Substitutions in a nanobody against UDP-N-acetyl-D-mannosamine dehydrogenase

The target, from UDP-N-acetyl-D-mannosamine dehydrogenase of Pseudogracilibacillus auburnensis: MPTHVLKRIRDIMREHNIKDISKVGLYGLTYKENVDDTRESPTLQILERMDEHLAFGVKVFDPFVKERIVDHQFKNFEDFINEIEILVIMVGHDHIKNNMELIKDKFILDTRNICTFEGTYKL

The starting nanobody, numbered sequentially along its chain: QVQLVESGGGLVQPGRSLRLSCAASGYSISTDRIAWYRQAPGKQRELVASISSRGITNYADSVKGRFTISRDNGKNTVYLQMNSLKPEDTAVYYCNVVNRGYWGQGTQVTVSS

Here is the predicted structure of the unmutated complex.
Amino acid sequence: MPTHVLKRIRDIMREHNIKDISKVGLYGLTYKENVDDTRESPTLQILERMDEHLAFGVKVFDPFVKERIVDHQFKNFEDFINEIEILVIMVGHDHIKNNMELIKDKFILDTRNICTFEGTYKL
Amino acid sequence: QVQLVESGGGLVQPGRSLRLSCAASGYSISTDRIAWYRQAPGKQRELVASISSRGITNYADSVKGRFTISRDNGKNTVYLQMNSLKPEDTAVYYCNVVNRGYWGQGTQVTVSS
């Protein structure tokens, strides 16, 4: 899964000529929806793989994880959204379902099938 | 009823310019990302340019420096200024509201001697 998500991110970046990885944001740090438990987090695995490939600067947000546990982790959702062009939804928290208007302007990779938008990217 | 209408296409000589318009009705595009795509016969549809609600633009490498996307939210319209046109720019050009199922009917651009 981490390798496939990384491939999809690179494909989306190429399609839209986005060359700066810092324009990519990963939403969700937890194991499952609506919890704060980061054990076995798919997002942490992806971040580890990005570090191995020297892809630094990707931005991260999770509304339930208040402690900073990774580089470029945002505390404020709107600040996070305003800094990115590509949003990768890794965890389908109710929080993002309630903020769909704020994300509609992004290129979205929806790994959780939570978006009702047409034209979002899937795995 | 949401409608996107492209206009401004035509037949032009290489090196000339065209300005395409995409006018939206029945839906305000002011908070959306709008993209121009093109499709030549027998080819897949490809991105040409996009513009975010905040004015951030992206261009395909093949058109960067020659094409300019812009928006006028007061007119609910997005434009594509196409300069230094080449035969390989020949295609039907479509506008699209990103993350929505709203597409225009397309406008033909033909660049030929």

All structures and binding effects here are computational predictions, with no experimental measurements behind them.

The first design, R33K/N58P, is predicted to be very damaging compared with the starting nanobody, our initial reference. In CDR1, Arg33 forms a salt bridge with the target's Glu85, hydrogen-bonds to its Asp105 and lies against its Phe107, while Asn58 in CDR2 only grazes the surface. Lysine keeps the charge with less reach, and proline restricts the backbone. Either could matter, but the variant cannot be placed reliably on the target, so its contacts are unknown.

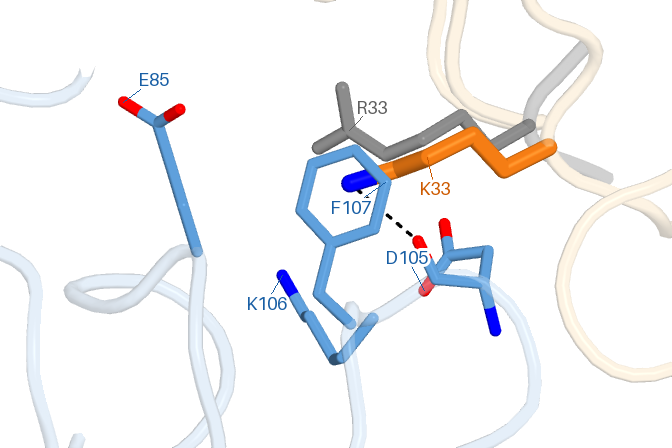
R33K near the target's Glu85, Asp105 and Phe107, with the old side chain gray, the new one orange and target residues blue. Here and below, any dashes link polar atoms that lie close in one sampled model; the description keeps to bonds found in a majority of the models.

T31D/S52G/I56R falls far behind the reference in the prediction. Thr31 in CDR1 hydrogen-bonds to the target's Lys104, and the CDR2 residues Ser52 and Ile56 sit at the fringes of its Asp105 and Glu85. The new charges look complementary to their neighbors, yet no convincing complex emerges. The old contacts do not explain the loss.

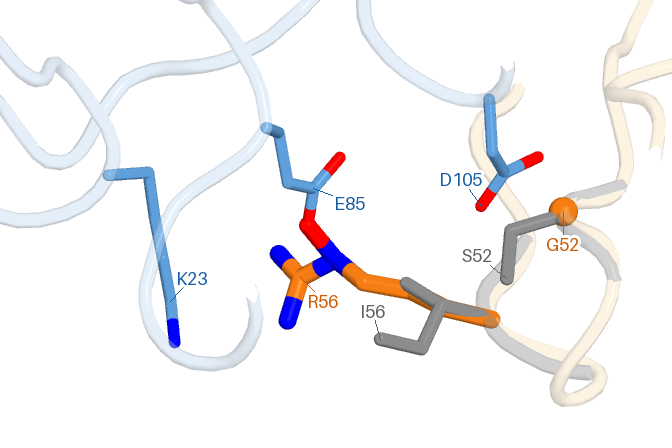
I56R and S52G with the target's Lys23, Glu85 and Asp105.

With S50L/Y59G, both in CDR2, predicted binding is sharply reduced and the binding position becomes uncertain. Ser50 lies just within reach of the target's Phe107, where leucine may not fit. Tyr59 bonds to the target's Asn17 through its backbone. Glycine could do that too, but removing the ring may loosen this stretch of the nanobody.

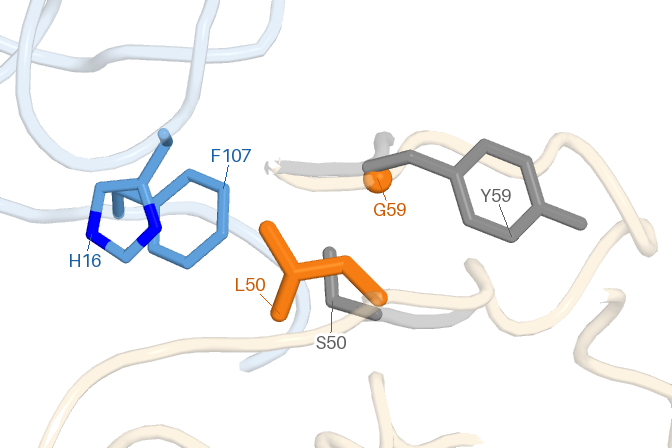
S50L and Y59G, laid onto the reference pose, with the target's His16 and Phe107.

R33I/S53G is expected to help, and it becomes the reference. Ile33 gives up the salt bridge to the target's Glu85 and the hydrogen bonds to its Asp105, but still packs on Asp105 and Phe107, suggesting that nonpolar contact can suffice here. Gly53 in CDR2 loses the serine's side-chain bond to Asp105 and keeps the backbone one. Nearby, the nanobody's Ser52 now rests on Asp105 and Arg54 gains a backbone bond to it, though Arg54 stops packing on the target's Asn82. Framework Tyr37 also gains a hydrogen bond to the target's Glu15. CDR2 may be settling more closely around Asp105, but neither substitution can be credited alone.

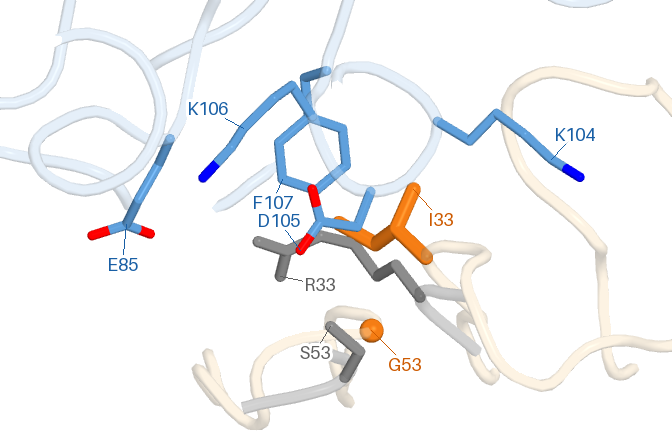
R33I and S53G with the target's Glu85 and Lys104 through Phe107.

I56L/N99D/G101K is expected to hurt badly, leaving no dependable model of the complex. In the reference, Ile56 packs on the target's Glu85 and Gly101 in CDR3 brushes its Gly119. Asn99, also in CDR3, hydrogen-bonds to the backbone of the target's Lys104 and Lys106 and packs on its Ile108 and Phe117. Aspartate lacks the amide that donates hydrogen bonds and would bring a charge against nonpolar groups, a plausible cost.

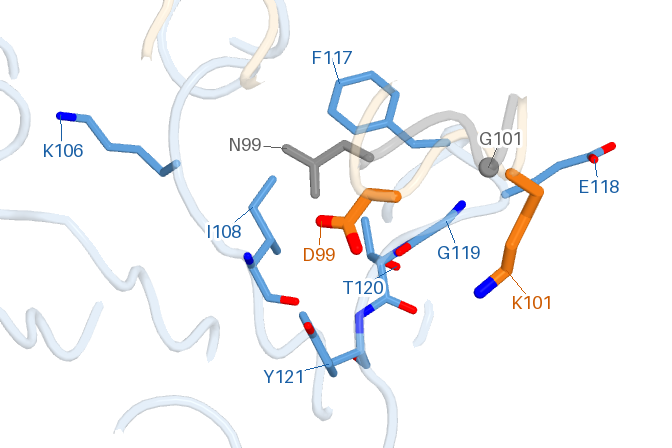
N99D and G101K, laid onto the reference pose, with the target's Lys106, Ile108 and Phe117 through Tyr121.

For D32G/S52T, the prediction is a large loss, with no reliable placement. Glycine removes the salt bridge between Asp32 in CDR1 and the target's Lys104 and offers no side chain in return. Threonine adds a branch where Ser52 already meets the target's Asp105, which may crowd it.

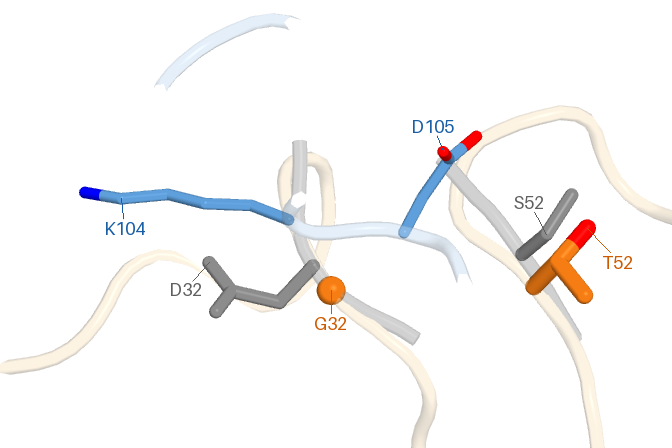
D32G and S52T with the target's Lys104 and Asp105.

S52G/G53A also comes out far behind in the prediction, and its contacts cannot be trusted. Glycine removes the side chain that Ser52 rests on the target's Asp105. Alanine could in principle keep the backbone bond from Gly53 to Asp105, and serine made that bond in the starting nanobody, so bulk alone is a weak explanation. Together the changes may disturb the CDR2 turn.

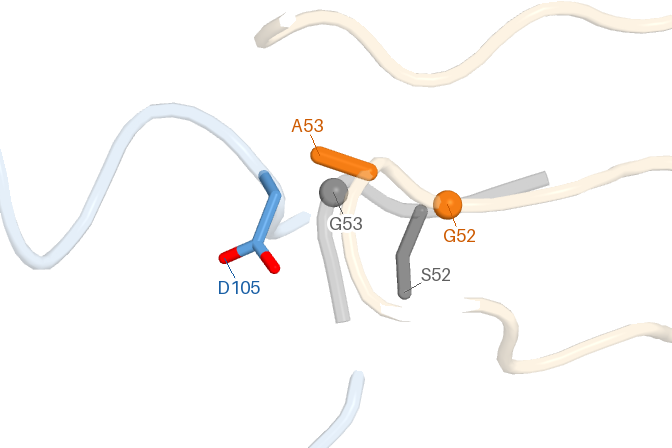
G53A and S52G with the target's Asp105.

R54K/R100K is predicted to be very damaging, although both positions stay positive. Arg54 forms a salt bridge with the target's Asp105 and hydrogen-bonds to its Asn82 and the backbone of its Leu102. Arg100 in CDR3 packs on the target's Phe117. The bound position is now unresolved, but lysine's single amino group probably cannot span the partners that the broad guanidinium of Arg54 reaches.

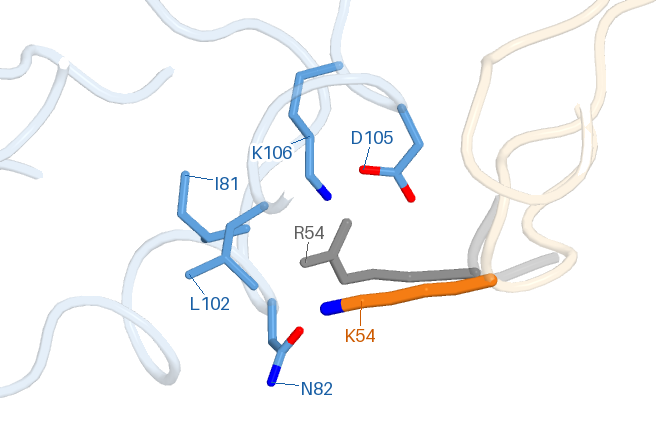
R54K, laid onto the reference pose, with the target's Ile81, Asn82, Leu102, Asp105 and Lys106.

D32W/R54H/N99Y greatly reduces predicted binding and yields no credible complex. Tryptophan cannot form the salt bridge of Asp32 with the target's Lys104, and histidine is too short to copy the bonding of Arg54. Tyrosine may be too large for the space Asn99 occupies beside the target's Ile108 and Phe117. Their separate effects are unknown.

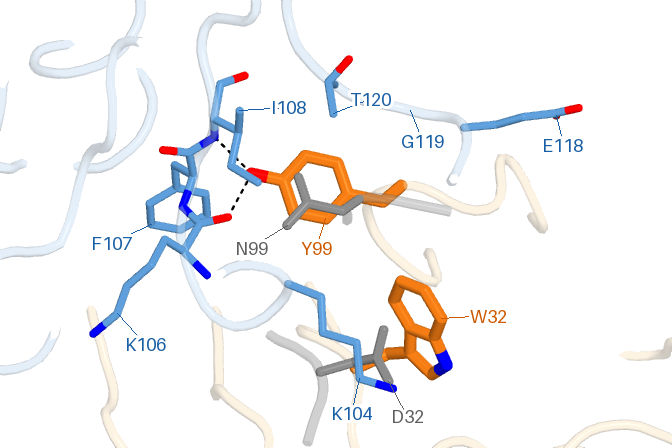
N99Y and D32W with the target's Lys104, Lys106 through Ile108 and Glu118 through Thr120.

R54K/R100K/G101I is expected to hurt severely, again with no settled placement. It repeats the two lysines and adds a branched side chain near the target's Gly119. Because the lysine pair already fares poorly, this shows only that Ile101 does not rescue it.

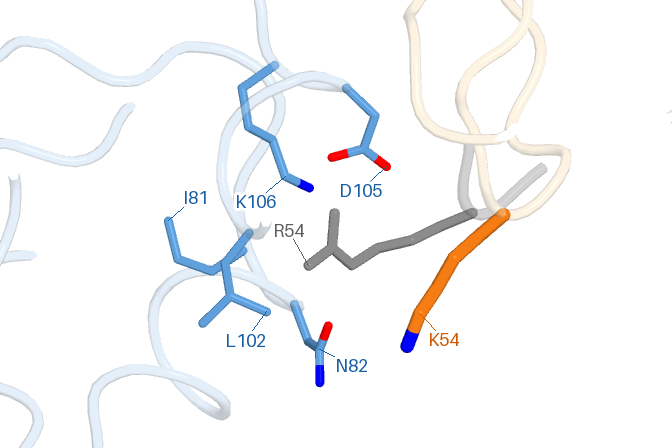
R54K, laid onto the reference pose, beside the target's Ile81, Asn82, Leu102, Asp105 and Lys106.

I33R/N99L/R100M is predicted to be advantageous and is carried forward as the reference. The restored Arg33 regains its salt bridge with the target's Glu85 and its bond to the Asp105 backbone, while still packing on Asp105 and Phe107. Leu99 cannot make the asparagine's side-chain hydrogen bonds. Instead it packs on the target's Lys104, Ile108 and Phe117, and its backbone pairs with Glu118 as well as Gly119. Leucine is close to asparagine in size and seems well suited to this largely nonpolar pocket. Met100 keeps the contact with the target's Phe117 without a charge. The gain belongs to the three substitutions together.

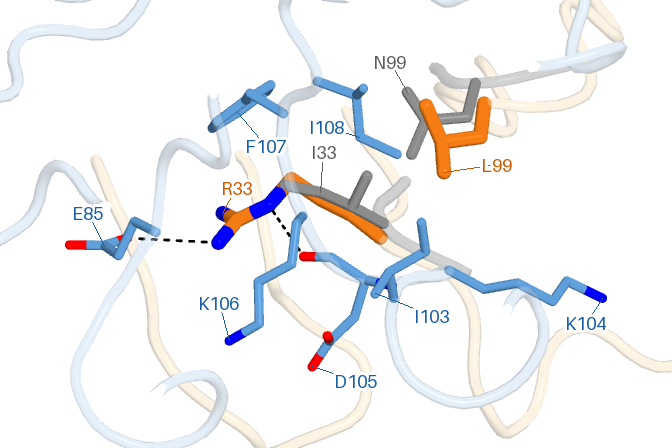
N99L and I33R with the target's Glu85 and Ile103 through Ile108.

R33P/Y59F drops far behind in the prediction, and the nanobody can no longer be positioned with confidence. Proline removes the reach of Arg33 toward the target's Glu85 and Phe107. Since isoleucine works here without a charge, backbone strain or lost packing is a likelier cause than the missing salt bridge alone. Phe59 could keep the backbone bond to the target's Asn17, though the loss of its hydroxyl may still matter.

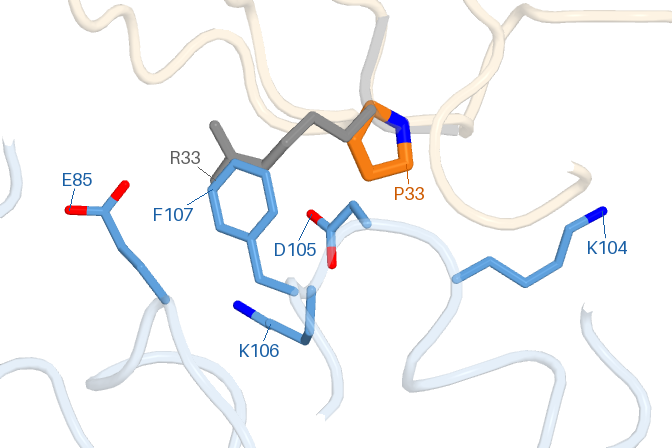
R33P, laid onto the reference pose, with the target's Glu85 and Lys104 through Phe107.

With T31D/D32Y, predicted binding is improved, and this design becomes the reference. The salt bridge to the target's Lys104 moves from position 32 to position 31, where threonine had retained only a glancing contact. Asp31 and Tyr32 both pack on that lysine, so its charged tip and its hydrocarbon stem can each find a partner. This apparently outweighs the nearness of Asp31 to the target's negative Glu101, and the loss of both the nanobody's Tyr27 bond to Lys104 and its Met100 contact with Phe117. T31D also appeared in an earlier design that fared badly, which shows why a combined result cannot condemn each of its parts.

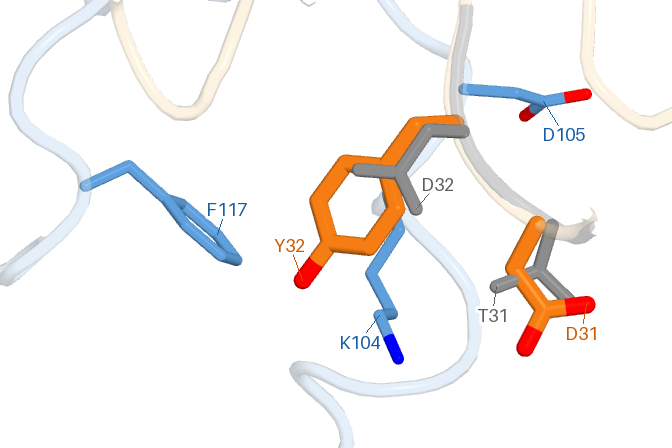
T31D and D32Y with the target's Lys104, Asp105 and Phe117.

G53Y/G101R is predicted to be highly damaging, with no trustworthy bound arrangement. Both substitutions put large side chains where there were none. Tyrosine may crowd the backbone bond from Gly53 to the target's Asp105, while arginine must find room beside the target's Glu118 and Gly119. An opposite charge nearby does not ensure a gain.

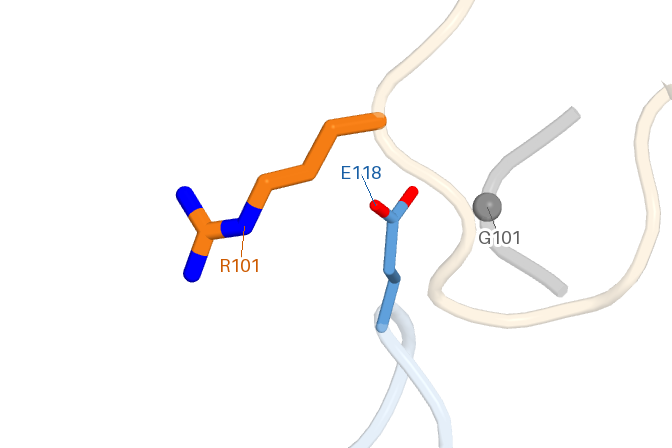
G101R, laid onto the reference pose, with the target's Glu118.

S50R/Y59R reduces predicted binding by a wide margin and leaves the interface undefined. Arginine may be too bulky for the place of Ser50 near the target's Phe107, as leucine may have been. Tyr59 is replaced in a third poor design, though always alongside another change. Its backbone bond to the target's Asn17 does not explain a need for tyrosine.

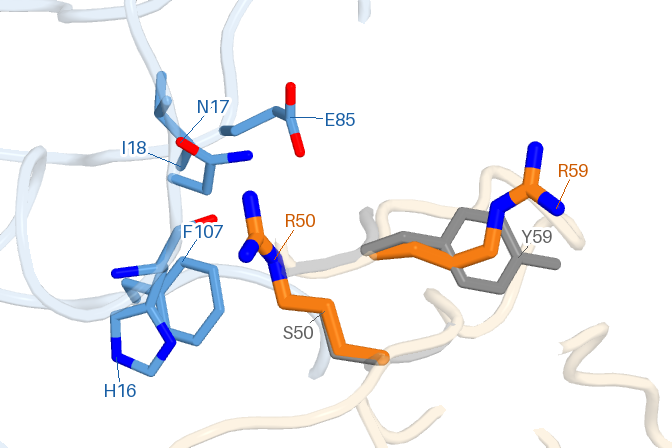
S50R and Y59R, laid onto the reference pose, with the target's His16, Asn17, Ile18, Glu85 and Phe107.

V98I/L99F is expected to hurt greatly, and no reliable complex is found. In CDR3, Val98 packs on the target's Phe107, and Leu99 sits among its Lys104, Ile108, Phe117 and Thr120. Both substitutions stay nonpolar but add volume. They may overfill the site and disrupt the backbone pairing with the target's Glu118 and Gly119.

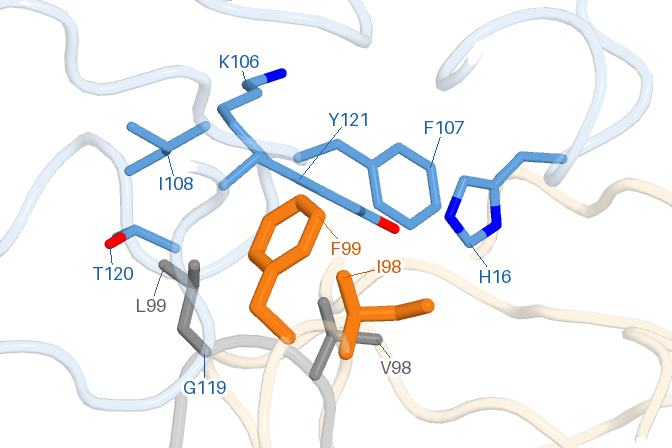
L99F and V98I, laid onto the reference pose, with the target's His16, Lys106 through Ile108 and Gly119 through Tyr121.

The best design overall carries T31D/D32Y/S53G/N99L/R100M, with Arg33 back in place. It comes out far ahead of the start in the prediction, with a confidently modelled interface.

Its sequence: QVQLVESGGGLVQPGRSLRLSCAASGYSISDYRIAWYRQAPGKQRELVASISGRGITNYADSVKGRFTISRDNGKNTVYLQMNSLKPEDTAVYYCNVVLMGYWGQGTQVTVSS

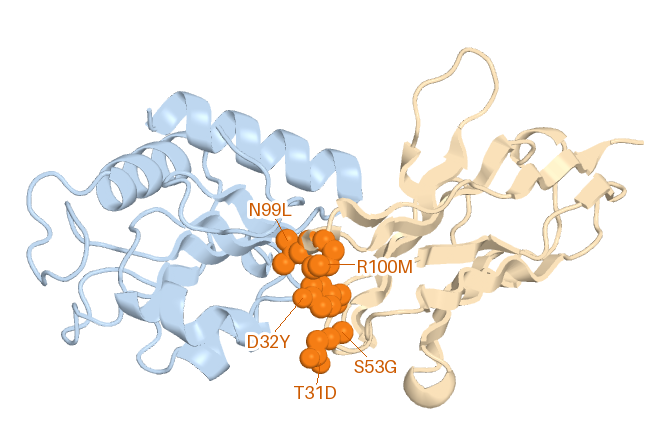
The whole final complex, with the target pale blue, the nanobody pale orange and side chains that differ from the start as orange spheres.

The predictions favor a binder that grips the target's Lys104 and Asp105 loop and the adjoining Phe107 and Ile108 strand. Lys104 is best served by an acid and a packing partner, here Asp31 and Tyr32. Asp105 suits a compact Ser52 and Gly53 turn, followed by Arg54, which also reaches the target's Asn82 and Leu102. Position 33 needs to pack on Asp105 and Phe107, as either isoleucine or arginine does, with arginine adding a salt bridge to Glu85. Moderate nonpolar side chains, Val98 and Leu99, suit the target's Phe107, Ile108 and Phe117 and allow backbone pairing with Glu118 and Gly119. At the edge, the nanobody's Tyr37, Leu47, Tyr59 and Asp61 meet the target's Glu15, His16, Asn17 and Lys19, and Asn58 bonds to its Glu85.

The predictions disfavor designs with proline at binder position 33 or 58, replacements for Ser52, Arg54 or Tyr59, an acid or aromatic ring at 99, or large side chains at 50, 53 or 101. Each of these was tested only in combination, so they are cautions rather than established rules.